Designing a minibinder against a DUF306 domain-containing protein

The target is a DUF306 domain-containing protein from Bacteroidota.

Target sequence: MKQRNNYLLLVLTIILFASCTNKETRTIAGNWEVLTVNDLSSFEYPADFFINLETMKIVGFSGCNRFFGSIKTLDNSLVFDKMGGTRKACPDMTSENLFLMAMQEVKSFSFNNENLQLLNENNEVLITLKSIAEEEEEE

Starting binder: MEYEEYSYNYDGKTYYFSAKDEDELLELLNGSDNEFTDEQVEELAEHLKENKKYRERRRRRRRRR

Here is the predicted structure of the unmutated complex.
């Protein structure tokens, strides 16, 4: 009776633990660029934003204006409130208005591969996002 | 110098401000003629500071050196 069968069981256990730890590494924190808002997928000036989970704040660009707000999140729930921003007029306000309206309807999020999806109360996708790498060193 | 209009929604009410930038708006909020509580002023101030950082970070991203 050899001890090698015990090593097989230990190796399988270690592999299973490693697989479980990878499932919870994705976060909504960081920089995001908007790919779609409802049916709209082509933007002259795509919205983008930064989520800070240390302060529970969102700040960004909504297509014409800068915007900011507060975040409430638990598990996969996500709500934005206390929204504000600049109020300048641009030639095309449609995309910004659709984006900001959609943001007010967000109730949760999910990940689809590397993309973040923001969902309404019926689990329908309102906004899809891609991650932006943002660690530009500067003076 | 150009001024920007800002809006801020809090408890279903929308407030409007006019300032040159986030720094001037922060100074106006510290003035005595606003209707905000100290907690509301602190929260809005944090929004403005984060917005300023984001704007600077976004500008660097667009330049790419």

Every structure and outcome described here is a computed prediction, not an experimental measurement.

(1) Glu50→Thr brings no real departure from the predicted affinity of the starting design, which remains the current lead. In the binder's second helix, Glu50 hydrogen-bonds to target Asn52 and rests against target Lys57. The shorter threonine gives up both contacts and meets target Val59 instead, while binder Glu43 gains a salt bridge to target Lys82. Either the old contacts matter little or the new ones compensate.

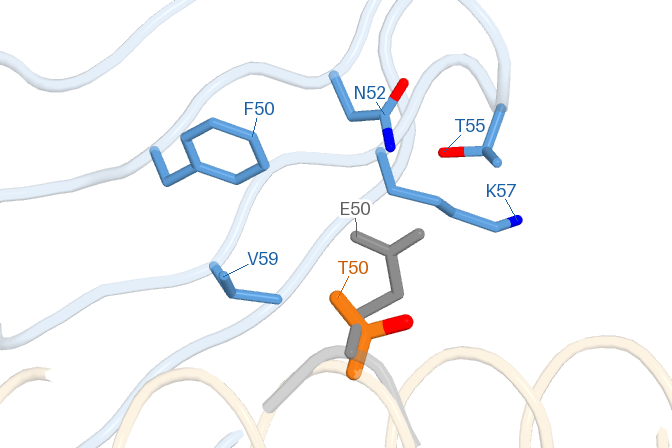
Glu50→Thr, with the old side chain in gray, the new one in orange, and target Phe50, Asn52, Thr55, Lys57 and Val59 in blue. The close-ups each come from a single predicted structure, whose polar contacts are dashed; only those that persist from model to model count as bonds in the text.

(2) In a word, the prediction for Glu50→Gly is neutral. With no side chain, binder position 50 only grazes target Val59. Binder Glu43 again pairs with target Lys82, and binder Tyr54 gains a hydrogen bond to the backbone of target Phe49. Glycine usually destabilizes a helix, so tolerance of it suggests that this design depends little on the glutamate.

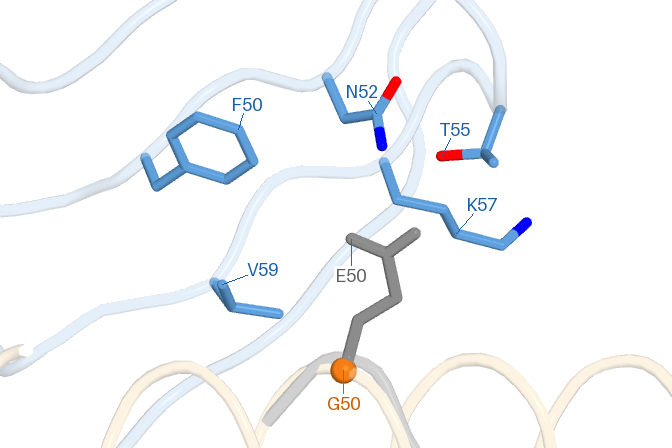
Glu50→Gly beside target Asn52, Lys57 and Val59.

(3) Arg58→Tyr is probably indistinguishable from the current lead in modelled binding. Farther along the same helix, Arg58 lies against target Asp48 and Phe61 and forms a salt bridge with the aspartate. Tyrosine touches both residues but cannot supply the charge. A new salt bridge between binder Arg60 and target Glu139 may offset that loss. The swap is not kept.

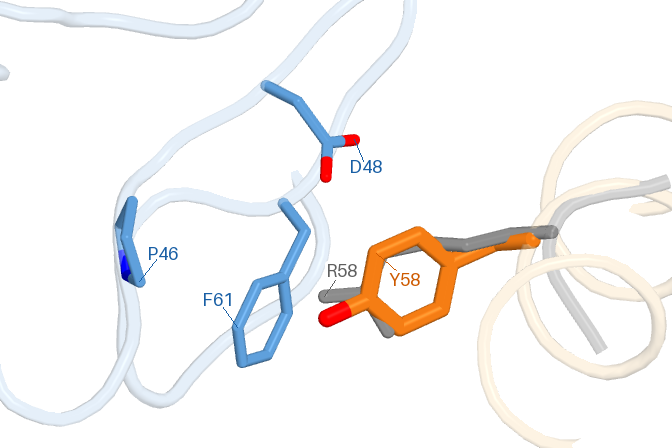
Arg58→Tyr with target Pro46, Asp48 and Phe61.

(4) If Tyr16→Ala is introduced, the expected verdict for binding is no change. Tyr16, on the binder's second strand, leans on target Arg87, which alanine can hardly reach. Aromatic rings often make good partners for arginine, but this pairing appears dispensable. The current lead stays as it is.

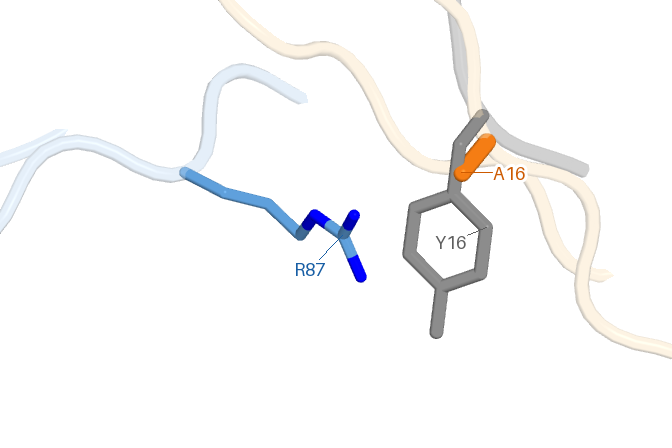
Tyr16→Ala near target Arg87.

(5) Predicted affinity with Asn9→Phe stays level with the current lead, so the swap is set aside. Position 9, on the binder's first strand, makes a backbone hydrogen bond to the backbone of target Met83. That bond needs no particular side chain and survives the swap. The ring finds no contact of its own, although the salt bridge from binder Glu43 to target Lys82 appears again.

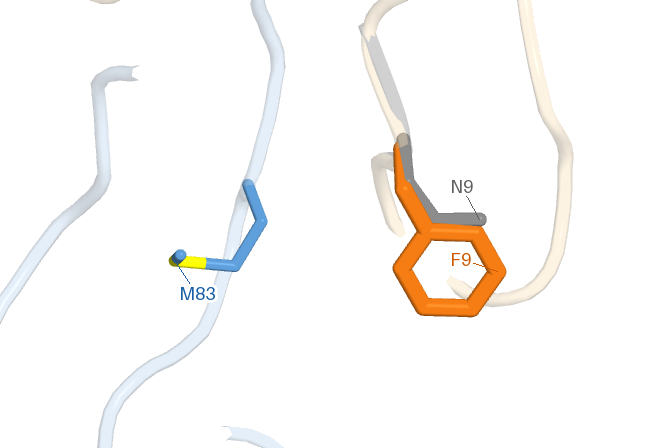
Asn9→Phe near target Met83.

(6) Neutral is the word for the computed effect of Tyr16→Ile. The branched isoleucine maintains the contact with target Arg87, and binder Glu43 picks up target Lys82. Since tyrosine, alanine and isoleucine all fare alike, covering the arginine from this position seems to contribute little. Tyr16 stays.

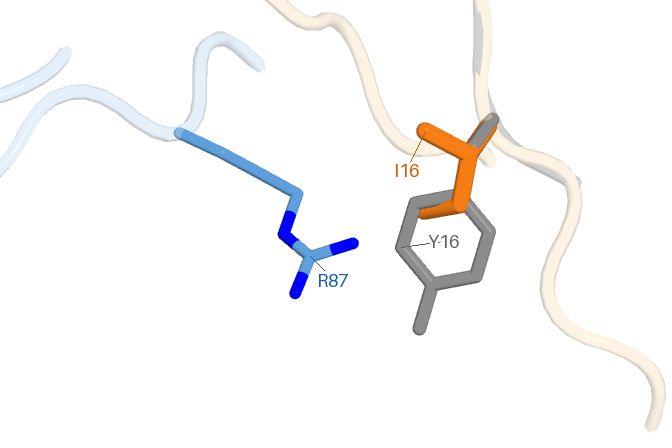
Tyr16→Ile beside target Arg87.

(7) Asn51→Met is predicted to bind far more tightly than the current lead. Asn51, in the binder's second helix, only skims target Val59, Arg66, Phe67 and Phe68. Methionine settles against the last three, while binder Tyr54 loses its contact with target Phe49. The likely explanation is that a flexible nonpolar side chain fills a largely hydrophobic patch that the small polar amide leaves poorly covered. This design becomes the current lead.

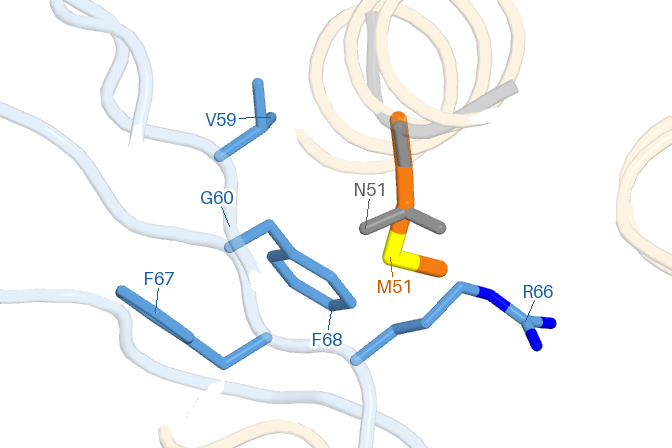
Asn51→Met among target Val59, Arg66, Phe67 and Phe68.

(8) With Tyr6→Trp introduced, modelled binding is essentially unchanged. On the binder's first strand, Tyr6 hydrogen-bonds to target Arg66 and touches target Thr86. Tryptophan loses the hydrogen bond but spreads across target Phe68, Gly85 and Thr86, and binder Glu46 slips away from target Lys57. Broader aromatic coverage may balance these losses. The current lead keeps its tyrosine.

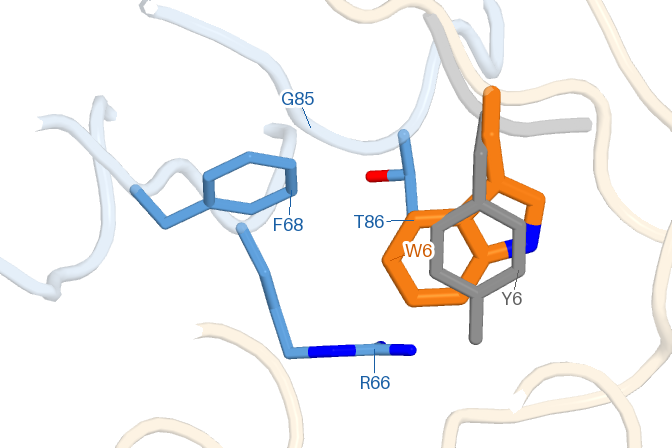
Tyr6→Trp with target Arg66, Phe68, Gly85 and Thr86.

(9) Met51→Leu improves on the predicted affinity of the current lead. Leucine retains the contact with target Arg66 and engages target Val59 in place of Phe67 and Phe68. Touching more residues is evidently not the explanation. The branched side chain may fit better beside the valine, and it has less flexibility to lose on burial than methionine. Leu51 is carried forward.

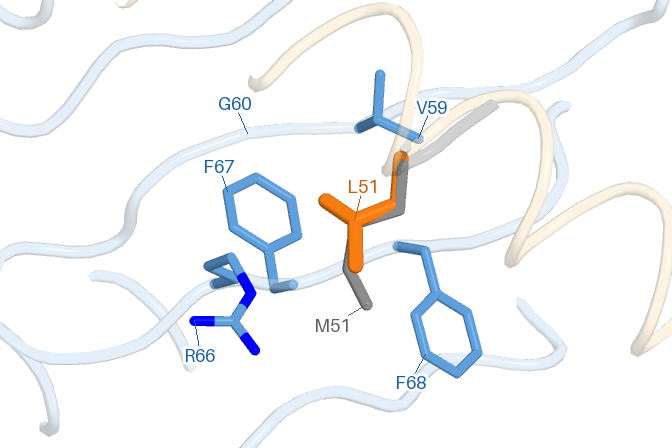
Met51→Leu among target Val59, Arg66, Phe67 and Phe68.

(10) Summed up in a word, Glu5→Trp is neutral in the prediction. Both residues make the same main-chain hydrogen bond from the binder's first strand to target Arg87, and the large indole adds no contact. As at position 9, the backbone appears to matter more than the side chain it carries. Glu5 is retained.

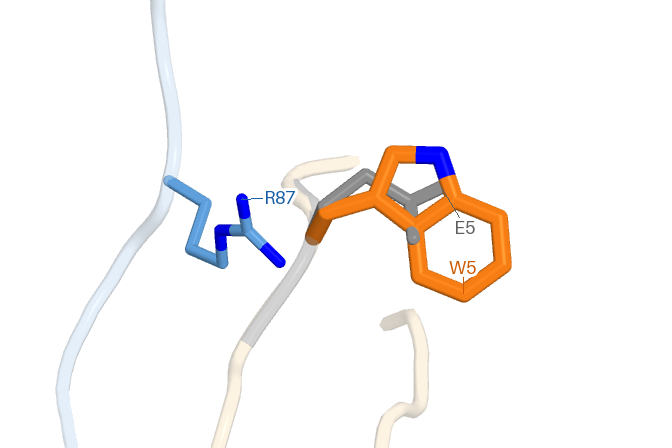
Glu5→Trp next to target Arg87.

(11) Tyr6→Glu is expected to bind far more loosely than the current lead and is dropped. Glutamate replaces the hydrogen bond to target Arg66 with a salt bridge and still touches target Thr86, but binder Glu4 loses its own bridge to that arginine. The strand pairing also shifts: the backbone bonds from binder Glu5 to target Arg87 and from binder Ser7 to target Gly85 disappear, and Ser7 bonds to Arg87 instead. This slippage plausibly outweighs the new contacts of binder Tyr10 with target Phe68 and binder Glu43 with target Lys82.

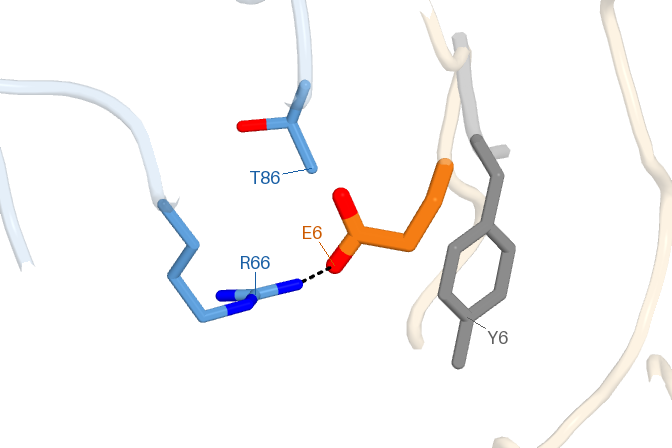
Tyr6→Glu with target Arg66 and Thr86, the old binder superimposed on the new pose.

(12) If Glu50→Met is introduced, the computed verdict is impaired binding, and the current lead stands. Methionine gives up the hydrogen bond to target Asn52 while lying across target Phe50, Asn52, Lys57 and Val59. Binder Tyr54 also loses a hydrogen bond to the backbone of target Phe61. Threonine and glycine shed the Asn52 bond without penalty in the starting design, so that loss alone is an unconvincing explanation, and the cause remains unclear.

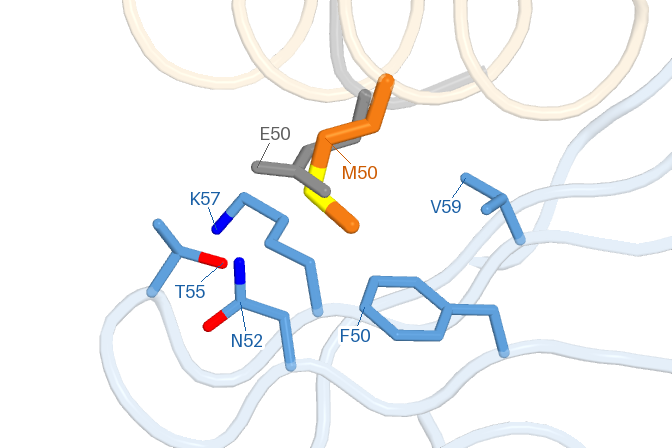
Glu50→Met with target Phe50, Asn52, Lys57 and Val59.

(13) Ser7→Gly leaves predicted affinity about where it is. Glycine preserves the backbone hydrogen bond from the binder's first strand to target Gly85 but loses serine's contact with target Arg87, which gains a salt bridge to binder Glu5. Once more, a strand swap that preserves the pairing is tolerated. It is not adopted.

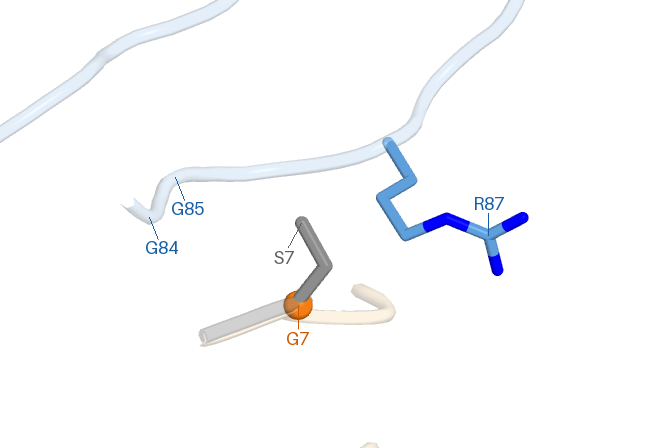
Ser7→Gly alongside target Gly84, Gly85 and Arg87.

(14) The one-word prediction for Leu51→Lys is worse, and by a wide margin. Lysine leaves target Val59, touches target Arg66 and Phe68, and places its positive charge near the arginine's. Binder Tyr6 and Glu22, the latter in the first helix, both lose their polar links to Arg66. Repulsion and poorer hydrophobic coverage probably explain the decline, despite new salt bridges from binder Glu5 and Glu43 to target Arg87 and Lys82, respectively. Leu51 stays.

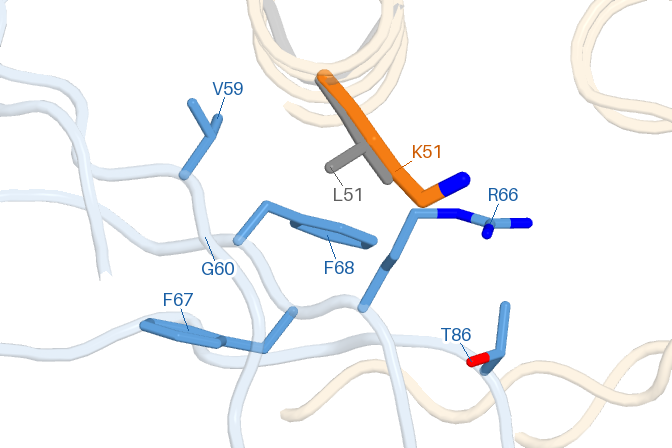
Leu51→Lys among target Val59, Arg66, Phe67 and Phe68.

(15) Arg61→Lys is modelled as looser than the current lead and is discarded. Near the end of the binder's second helix, Arg61 forms a salt bridge with target Asp48 and rests on target Ile132. Lysine carries the same charge but loses the bridge and merely brushes target Ile132 and Glu134. Arginine's longer reach and broad guanidinium group seem to matter here.

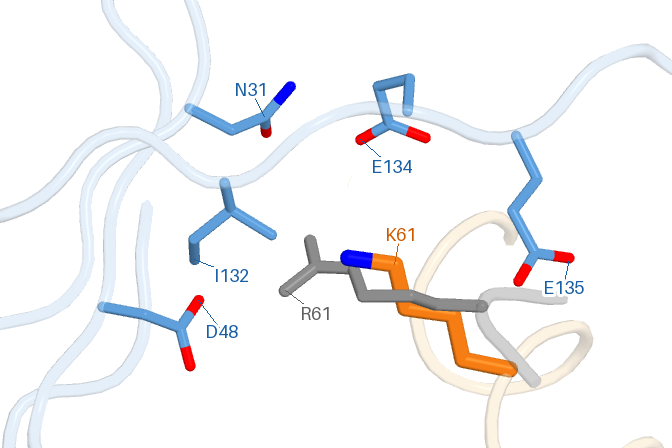
Arg61→Lys with target Asp48, Ile132 and Glu134.

(16) Introducing Arg55→Ala yields no appreciable change in expected binding. Arg55, in the binder's second helix, presses against target Arg66 despite their like charges. Alanine removes the repulsion along with most of the contact, and these effects may cancel. Binder Glu43 gains its bridge to target Lys82, while binder Tyr54 loses its bond to the backbone of target Phe61, so losing that bond is not always costly. The current lead is unchanged.

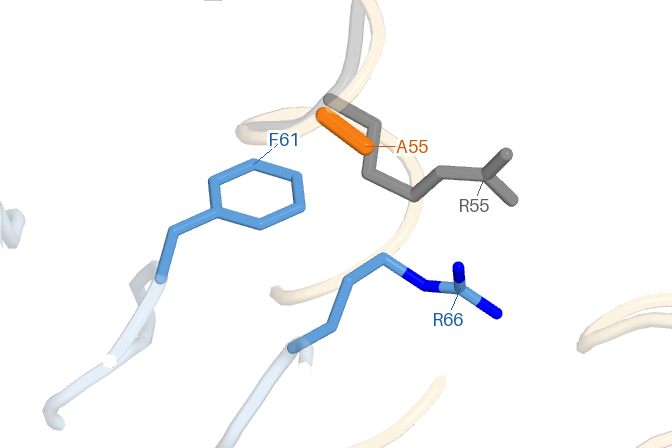
Arg55→Ala near target Phe61 and Arg66.

(17) His47→Thr raises predicted affinity above the current lead. In the binder's second helix, His47 lies over target Lys57, Phe68, Gly69 and Ser70. Threonine keeps the contacts with Lys57 and Phe68 and adds a hydrogen bond to the lysine. Nearby, binder Leu48 now reaches target Phe68, and binder Glu50 moves from target Lys57 to Val59. Binder Glu5 also gains a salt bridge to target Arg87. The smaller side chain may let the helix seat more closely while offering the lysine a polar partner. Thr47 is carried forward.

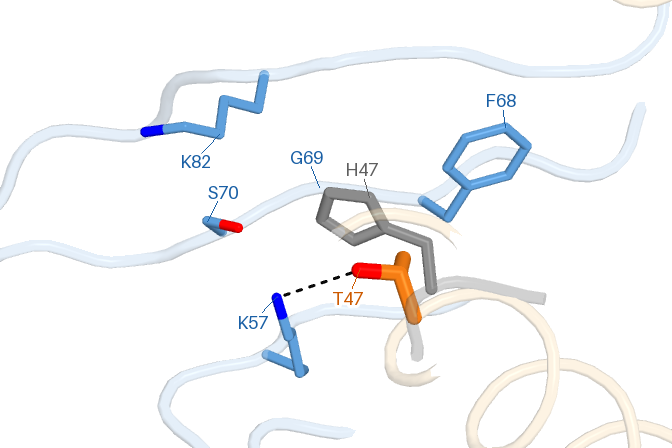
His47→Thr with target Lys57, Phe68, Gly69 and Ser70.

(18) The forecast for Glu50→Leu is, in a word, neutral. Leucine gives up the hydrogen bond to target Asn52, keeps target Val59, and adds contacts with target Phe50 and Lys57. Meanwhile binder Glu46, Leu51 and Arg57 lose touch with target Lys57, Phe68 and Phe50, respectively. The swap appears to redistribute contact without a net benefit, and Glu50 remains.

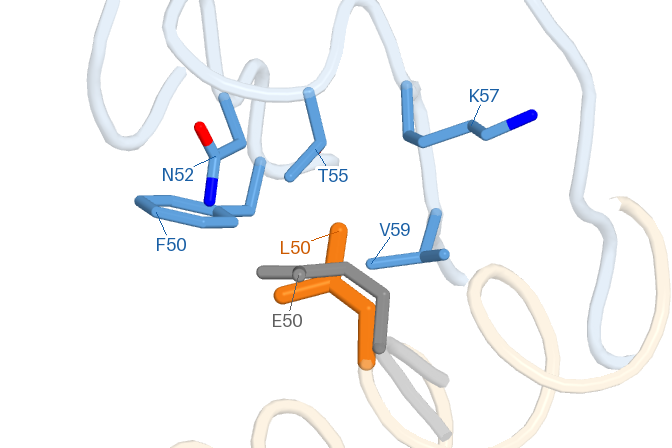
Glu50→Leu beside target Phe50, Asn52, Lys57 and Val59.

The best design overall is design 17, which differs from the start by His47→Thr/Asn51→Leu. It is predicted to bind far better than the starting design, and its interface is modelled with confidence.

Final binder: MEYEEYSYNYDGKTYYFSAKDEDELLELLNGSDNEFTDEQVEELAETLKELKKYRERRRRRRRRR

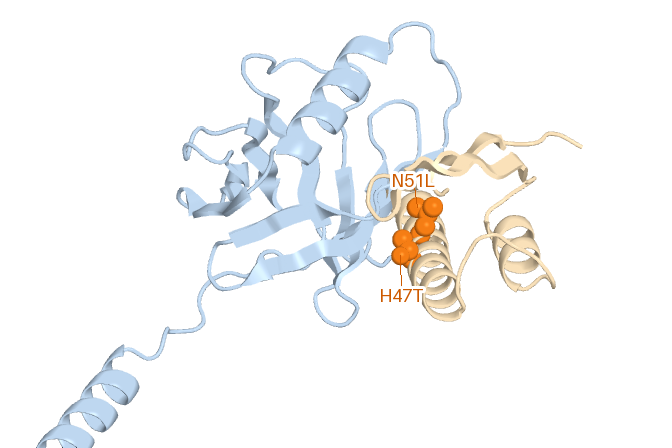
The final complex, with the target in pale blue, the binder in pale orange, and the side chains from His47→Thr/Asn51→Leu as orange spheres.

The predictions favor a binder that pairs a strand with target Met83, Gly85 and Arg87 and lays a helix across target Val59 and Phe68. Binder positions 5, 7 and 9 supply the backbone bonds, and each tolerates the swap tried there. Position 6 is more selective, accepting aromatic tyrosine or tryptophan but faring much worse with glutamate.

On the helix, the predictions favor a hydrophobic side chain at binder position 51, with leucine the best of those tried, and a small hydroxyl-bearing threonine over histidine at 47. Position 61 does better with arginine, which reaches target Asp48, than with lysine. Binder Tyr54 makes extensive contacts, and binder Glu4, Glu22 and Glu43 pair with target Arg66 or Lys57, although no swap tests them directly. Binder positions 16, 55 and 58 tolerate the swaps tried, as does 50 apart from methionine. Above all, the predictions argue against a positive charge at binder position 51, beside target Arg66, and against gaining a salt bridge at the expense of the strand pairing.